User: The target is Mobile mystery protein A from Pseudomonadota: MDTSVKQAAARQYARMLDRAARQTAQLSPPREGWIAAFRKALRMSGPQLARRAGVTKAAVYQAERNEPDGAITLNQMRKMAEALGGRFVYAIVPETTVDDLVTRQAHDKAKALLRRAHVHMALEDQALPPEHASGEIERIAAQMTDRHPADFWDRD

The starting design is a 93-residue minibinder: GPMTDADFRQMARDGRAAPNEREAALRLLRGIARLSQSLEEYPGDERLNRRYAPIERPIDRFLSVIFDSDGEDPMDDPDVRRAMRALIRALAR

Predicted starting complex, target first:
């Protein structure tokens, strides 16, 4: 009952993330970072950016060195973007789709579950033939996708 | 075509007409999915974007409280019900 409402809400989040993934698929950050690239496109000097941002020129150059390594805060990116006359946007996106991530996890969990059951059944001389194991993996994965067990996102 | 003002008002009416709160939530979530697709298909449509802007926060709040609810049924949570009613009011405008 509550599962269907949460599933419908989850589909809305998945649509949002999948859209962001498509919108950013061809986006490649410059090797020197966005701050330096944007500043140079404007033919703006480091000291000019420093005055606009209300910081020292050393702070600007350090931000530009730190950005490619991820050693800059989101707040600093926002401040530099505003001083450049732009806006800072970021996202965490799936490589493909949210559904693909869930499906891959469900298959991994189903394989782990069946493998443990297969070892136990083999010790009792009841192991499934290999061709039936593949079909059973798909069945179990479909059940897990429909209703996630409590340990669904735990590592095996 | 892009979702129209009449479509937003229809979403509000569909939510109000539901036989219970769970069905109202499901209808609203289906409408949100349609809206999301319309925004993706028509990203530059000024009329759609202006209509969407004031309902964006009510939508985000509604989705958030559904996941924050602790019980087996999100609709037992008064915060979820309040967020749903606020969204319906925003859609009706």
């Amino acid at each position: 009952m509550d599962t269907s409402v949460k599933q419908a809400a989850a589909r809305q989040y998945a649509r949002m993330l999948d859209r962001a993934a498509r919108q950013t698929a061809q986006l490649s950050p410059p090797r020197e970072g966005w701050i330096a690239a944007f500043r140079k496109a404007l033919r703006m000097s480091g000291p000019q950016l420093a005055r606009r941002a209300g910081v020292t020129k050393a702070a600007v150059y350090q931000a530009e060195r730190n950005e490619p390594d991820g050693a800059i805060t989101l707040n600093q990116m926002r401040k530099m973007a505003e001083a450049l006359g732009g806006r800072f946007v970021y996202a965490i996106v799936p490589e493909t789709t949210v559904d693909d991530l869930v499906t891959r996890q469900a298959h991994d969990k189903a394989k782990a579950l069946l493998r443990r059951a297969h070892v136990h059944m083999a010790l009792e001389d009841q192991a499934l033939p290999p061709e039936h194991a593949s079909g059973e993996i798909e069945r179990i994965a479909a059940q897990m996708t429909d209703r996630h067990p409590a340990d669904f996102w735990d590592r095996d | 075509g892009p979702m129209t003002d009449a479509d937003f008002r229809q979403m509000a009416r569909d939510g109000r007409a539901a036989p219970n709160e769970r069905e109202a939530a499901l209808r609203l979530l289906r409408g949100i999915a349609r809206l999301s697709q319309s925004l993706e298909e028509y990203p530059g449509d000024e009329r759609l974007n202006r209509r969407y802007a004031p309902i964006e926060r009510p939508i985000d709040r509604f989705l958030s409280v559904i996941f924050d609810s602790d019980g087996e049924d999100p609709m037992d949570d008064p915060d979820v019900r309040r967020a749903m009613r606020a969204l319906i009011r925003a859609l009706a405008r």

Where does it sit?

Reply: Along the target's N-terminal helix. Binder helices 2 and 3 cover target V5, A8, A9, Q12 and Y13, with lysine and arginines nearby. All structures and binding changes here are computed, not measured.

User: What is your verdict on binder edits R22Q, L26E, S69L and E72Q: help, hindrance or neither?

Reply: A predicted hindrance. Originally, binder R22 hydrogen-bonds to target M1 and S4, and L26 rests on target V5, while the loop positions contribute little. The mutant has no reliable pose, but a charge beside that valine may be unwelcome.

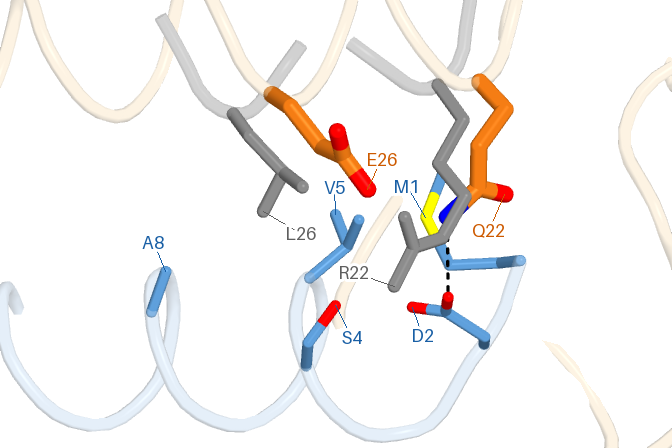
R22Q and L26E near target M1, S4 and V5, with old side chains gray, new ones orange and target residues blue. Only one of the repeated predictions is pictured each time, with dashes for its possible hydrogen bonds; the discussion ignores those that don't recur across predictions.

User: With L29M, E40D and I66W, does the binder hold on differently?

Reply: Yes, it is predicted to lose hold. Binder L29 and I66 normally cover target V5 and A9, and E40 pairs with target R22. The new placement is uncertain, though tryptophan may crowd the helix.

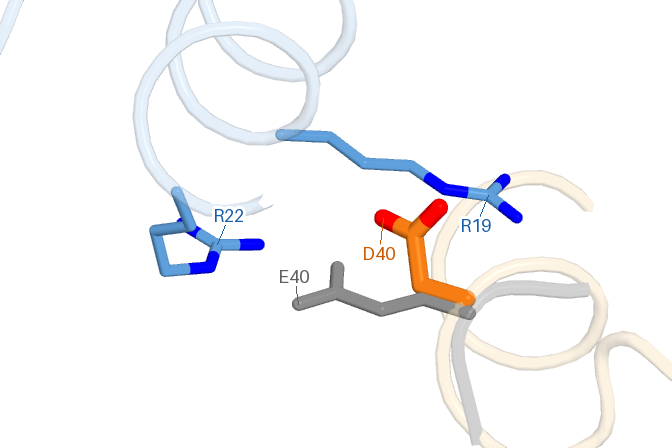
E40D, overlaid on the earlier pose, beside target R19 and R22.

User: Is the R22I, E72H, P74Y mutant a gain or a loss?

Reply: Seemingly a loss, as modelled. Isoleucine cannot make binder R22's side-chain hydrogen bonds, and tyrosine adds bulk where proline meets target K6. Without a dependable pose, the cause stays open.

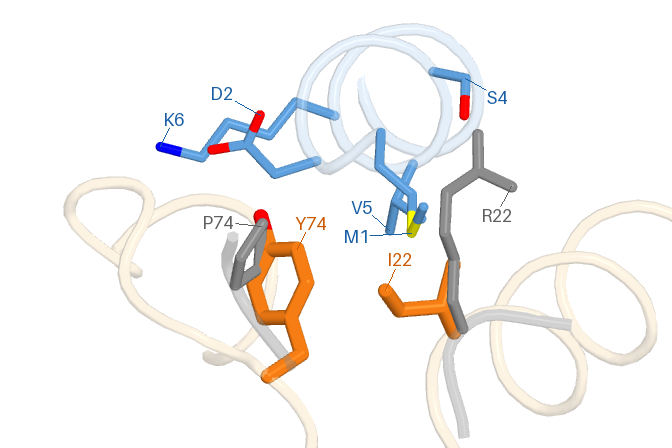
P74Y and R22I near target M1, S4 and K6.

User: Is the binder worse after R22P, A33D, S36Q and I66V?

Reply: Yes, predicted binding is worse. Binder A33 and S36 only graze target Q12 and R15, whereas I66 lies against target V5, K6 and A9. The new contacts are unresolved; valine may fall short, and proline may strain helix 2.

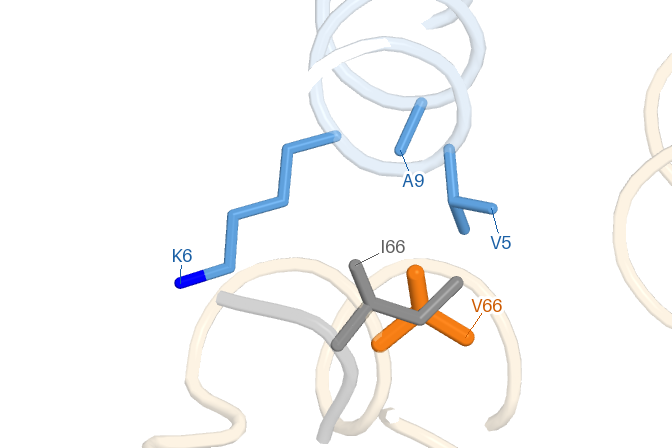
I66V beside target V5, K6 and A9.

User: Label R22Y, L26H and I32A: beneficial, detrimental or neutral.

Reply: Detrimental, by prediction. The original side chains meet target M1, S4, V5 and Q12. No convincing complex emerges to show which replacement matters.

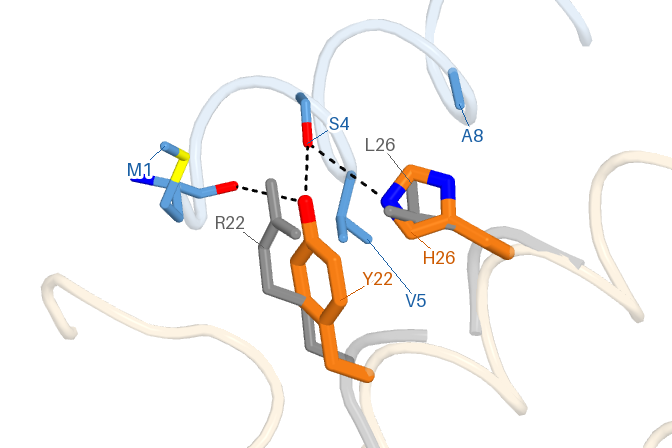
R22Y and L26H near target M1, S4 and V5.

User: How does the L39E, I66M, D73R mutant rank against the current lead?

Reply: Below it in computed binding. Binder L39 and D73 only brush the target, so losing I66's branched shape is a plausible cause, though the mutant's pose is unclear.

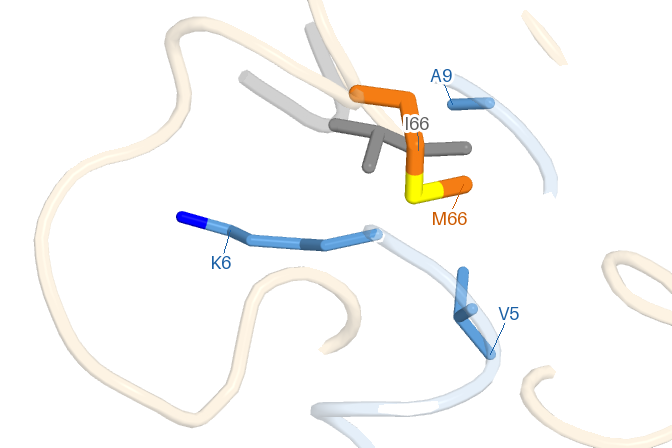
I66M beside target V5, K6 and A9.

User: Do R22Q, L26F and P74F help or hinder?

Reply: They are expected to hinder. Large rings replace the side chains touching target V5 and K6, and binder position 22 loses its charge. The geometry is too uncertain to say more.

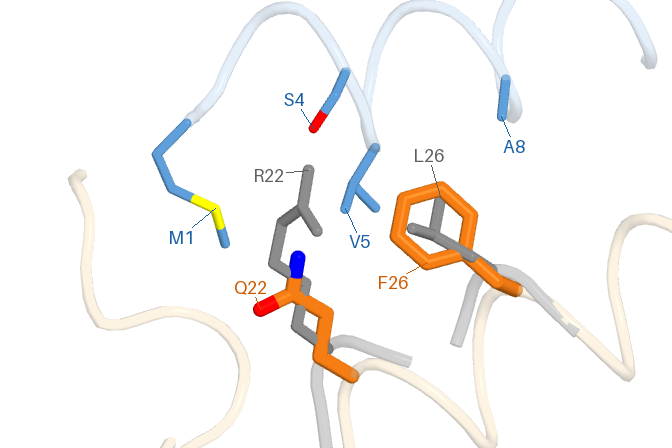
R22Q and L26F near target M1, S4 and V5.

User: Do L26H, A33E, F67V and P74V change the binder's hold?

Reply: Yes, it is predicted to hold far better, and this becomes the current lead. Binder H26 touches target S4 as well as V5, while E33 still only grazes the target. Binder V67 keeps phenylalanine's contacts with target A9, A10 and Y13, and V74 adds target D2 and V5 to K6.

Elsewhere, binder E40 gains a salt bridge to target R15 and S69 a backbone hydrogen bond to target K6, though binder R22 loses its bond to target S4. Less bulk at 67 may let the helices settle together, but no edit is isolated.

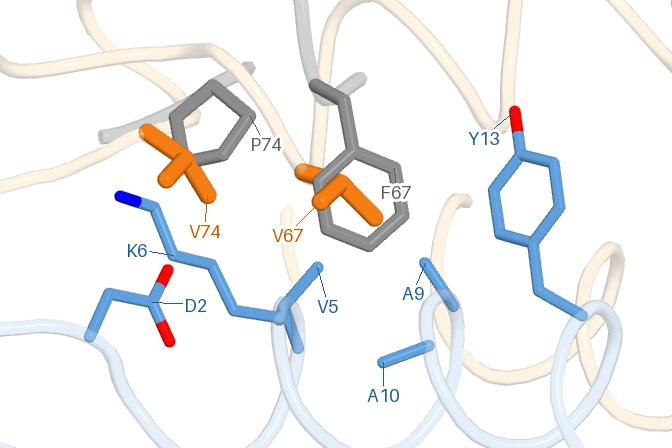
F67V and P74V near target V5, K6, A9 and Y13.

User: Are H26A, E33D and S36N a gain or a loss?

Reply: A predicted loss. Binder D33 and N36 both hydrogen-bond to target Q12, and D33 pairs with target R15, but A26 gives up target S4 and V5. The added polar contacts apparently cannot make up for that packing.

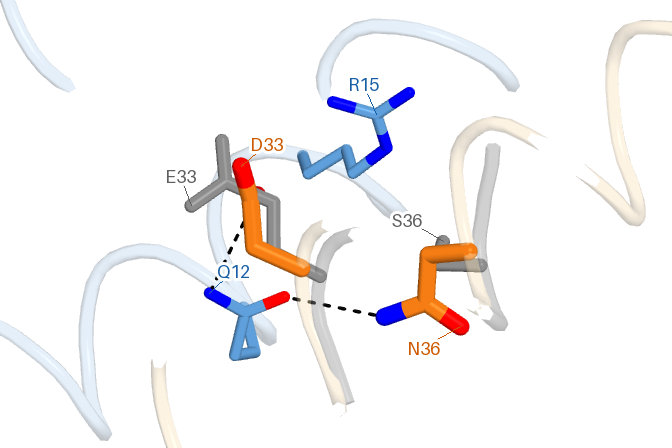
S36N and E33D beside target Q12 and R15.

User: Is the binder worse after R22D and L29I?

Reply: No, it is predicted to bind better, and both edits carry forward. Binder I29 keeps target A8 and A9 and takes over target Q12 from binder I32, while E33 settles against target R15. Binder D22 gives up arginine's salt bridge to target D2. Isoleucine's branching near the backbone may suit this shallow surface.

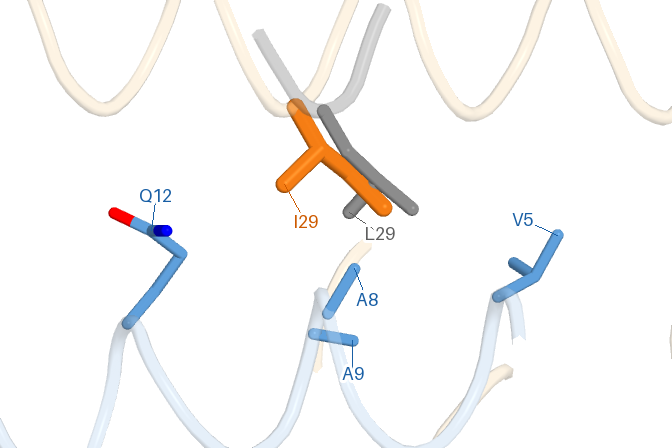
L29I beside target A8, A9 and Q12.

User: Which label fits H26F, I29L and E33A?

Reply: Strongly detrimental, as computed. Binder F26 touches target S4 and V5 but lacks histidine's hydrogen bond to the target T3 backbone. Binder L29 cedes target Q12 to binder I32, and A33 hardly reaches target R15. All may contribute.

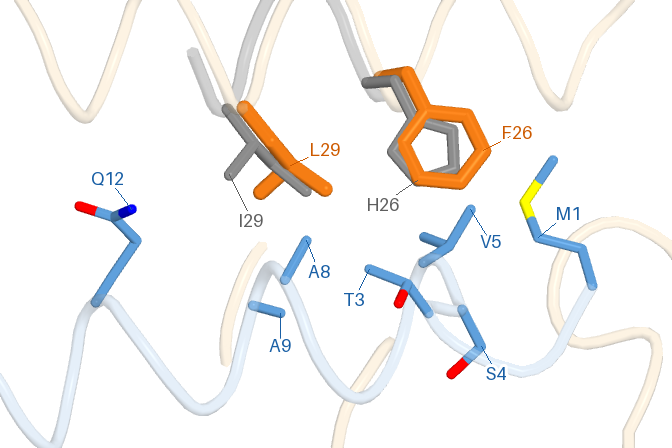
I29L and H26F near target T3, V5 and Q12.

User: Where does the I29V, I66V mutant rank?

Reply: Below the current lead in predicted binding. Each side chain loses a carbon: binder V29 drops target A9 and Q12, and V66 drops target K6. Branching without reach seems insufficient.

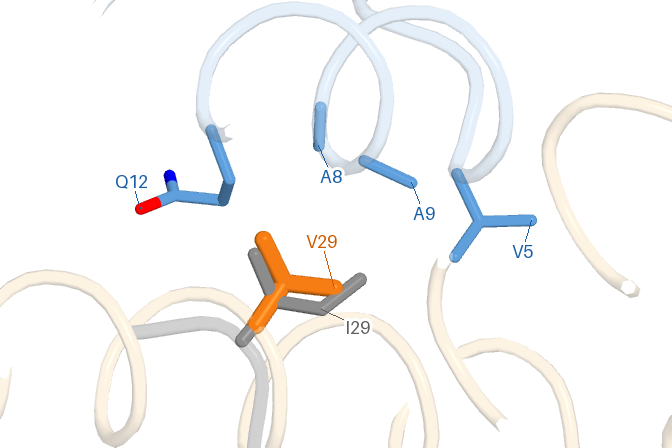
I29V beside target A8, A9 and Q12.

User: Your verdict on I32Q, I66E, D70W and E72W?

Reply: A large predicted hindrance. Binder I32 and D70 are peripheral, but I66E puts charge into a nonpolar contact, and E72W removes the salt-bridge partner of target R147. These are inferences, since the mutant cannot be placed reliably.

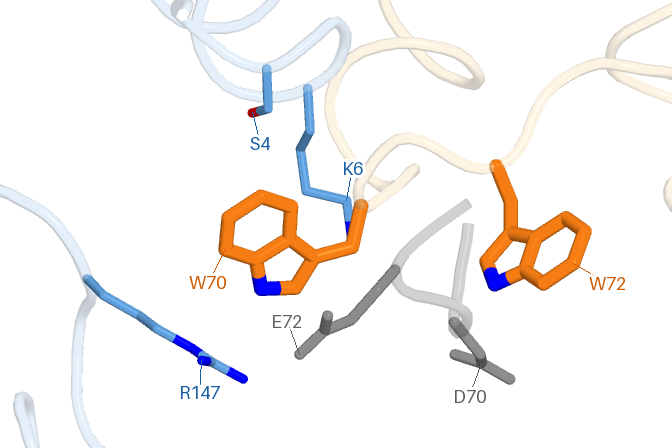
E72W and D70W, overlaid on the earlier pose, near target K6 and R147.

User: Does the hold differ with E33V and I66M?

Reply: Yes, the modelled hold is far weaker. Valine lacks glutamate's reach and charge beside target R15, and flexible methionine may fit target V5, K6 and A9 poorly. No trustworthy pose confirms either idea.

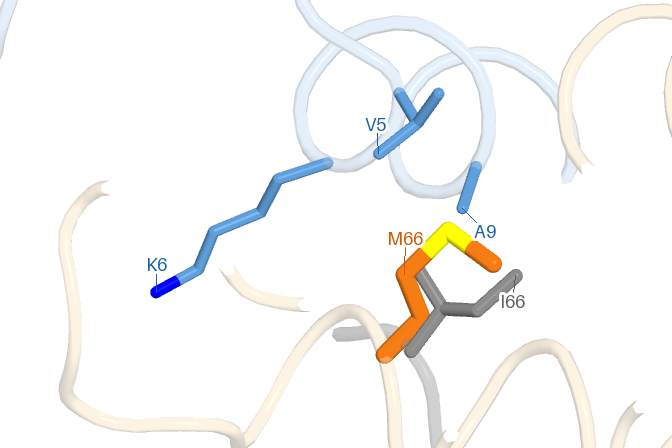
I66M near target V5, K6 and A9.

User: Gain or loss for E40D, S64M, S69W and E72W?

Reply: Seemingly a large loss, by prediction. In the current lead, binder E40 pairs with target R15 and R19, E72 with target R147, and the serines make backbone hydrogen bonds with target Y13 and K6. A shorter acid and added bulk could disrupt these, but the arrangement is unresolved.

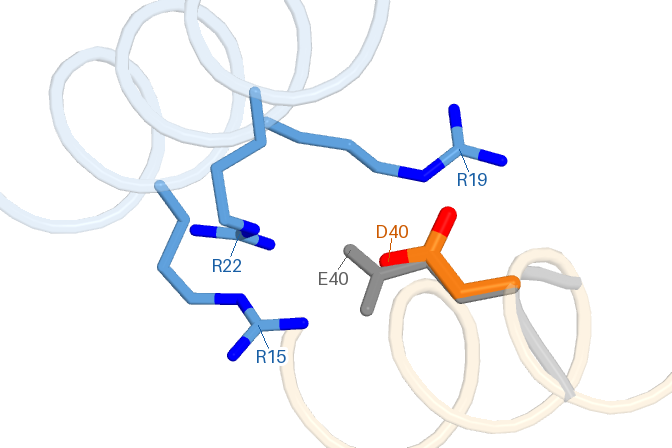
E40D, overlaid on the earlier pose, beside target R15, R19 and R22.

User: Is binding worse after L28A, I29L and E33Q?

Reply: Yes, far worse in the prediction. Binder position 28 makes no lasting target contact either way, and L29 again loses target Q12. Binder Q33 still touches target R15 but is neutral, so charge may matter too.

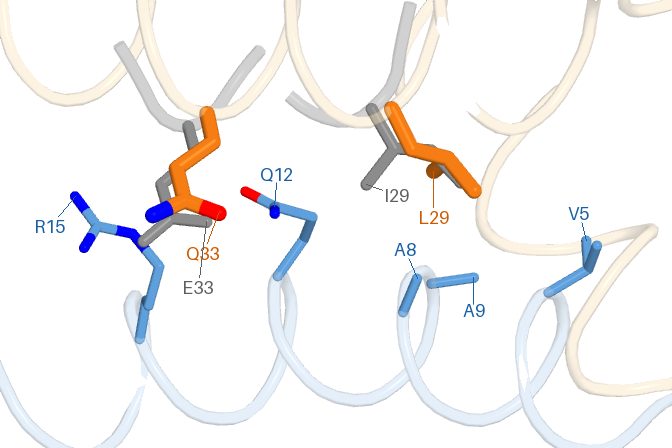
I29L and E33Q near target A9, Q12 and R15.

User: Choose a label for Q37R, R47E and D60F.

Reply: Beneficial, as modelled, making this the current lead. Binder D60 only skims target Y13, whereas F60 lies against target Y13 and M16, good partners for an aromatic ring. Binder R37 leans on target R15 despite their like charges, E47 stays off the interface, and E33 gains packing with target Q12. Phenylalanine is a plausible contributor, though untested alone.

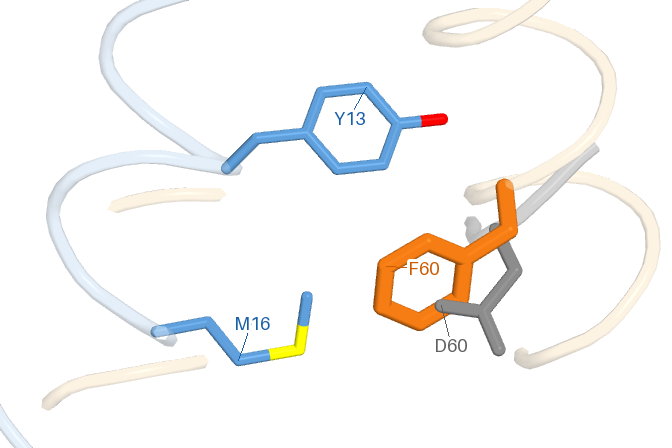
D60F beside target Y13 and M16.

User: How does the I29V, E33D mutant rank?

Reply: Below the current lead in computed binding. Binder V29 retains only target A8. Binder D33 keeps polar bonds to target Q12 and R15, but loses glutamate's packing there and its salt bridge to target R11. Binder E40's bridge to target R19 also goes. Both replacements appear too short.

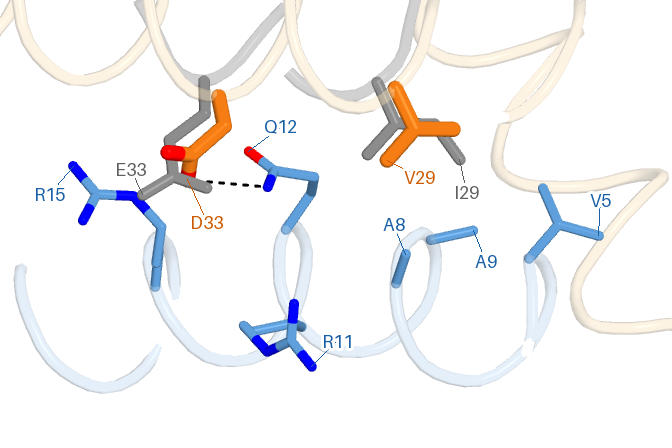
I29V and E33D near target A8, R11, Q12 and R15.

User: Which design is best overall?

Reply: The one carrying R22D, L26H, L29I, A33E, Q37R, R47E, D60F, F67V and P74V: GPMTDADFRQMARDGRAAPNEDEAAHRLIRGIERLSRSLEEYPGDEELNRRYAPIERPIFRFLSVIVDSDGEDVMDDPDVRRAMRALIRALAR

It is predicted to bind far better than the start, with a confidently modelled interface.

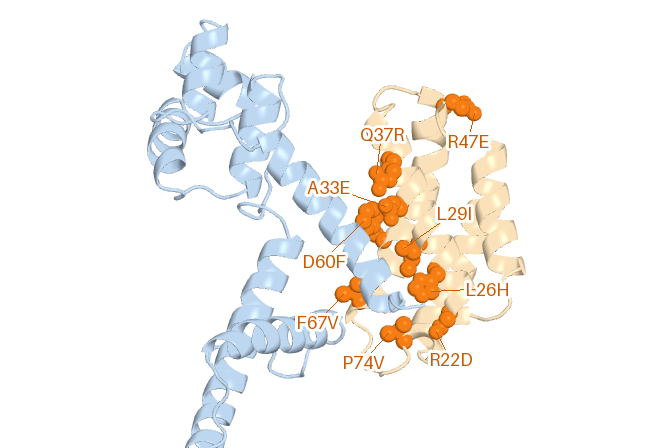
The final complex, with the target pale blue, the binder pale orange and side chains differing from the start as orange spheres.

User: What does this target want from a binder?

Reply: The predictions favor branched nonpolar side chains, binder I29, L63, I66, V67 and V74, over the target helix from V5 to Y13, with aromatic F60 beside target Y13 and M16. Around that core, they favor binder H26 bonding to the target T3 backbone, serines at 64 and 69, and glutamates at 33, 40 and 72 reaching target arginines.

They disfavor replacing either isoleucine, shortening or neutralizing those glutamates, and putting large aromatics in the binder loop at 69 to 74. Because every mutant combines edits, each single-position preference remains an inference.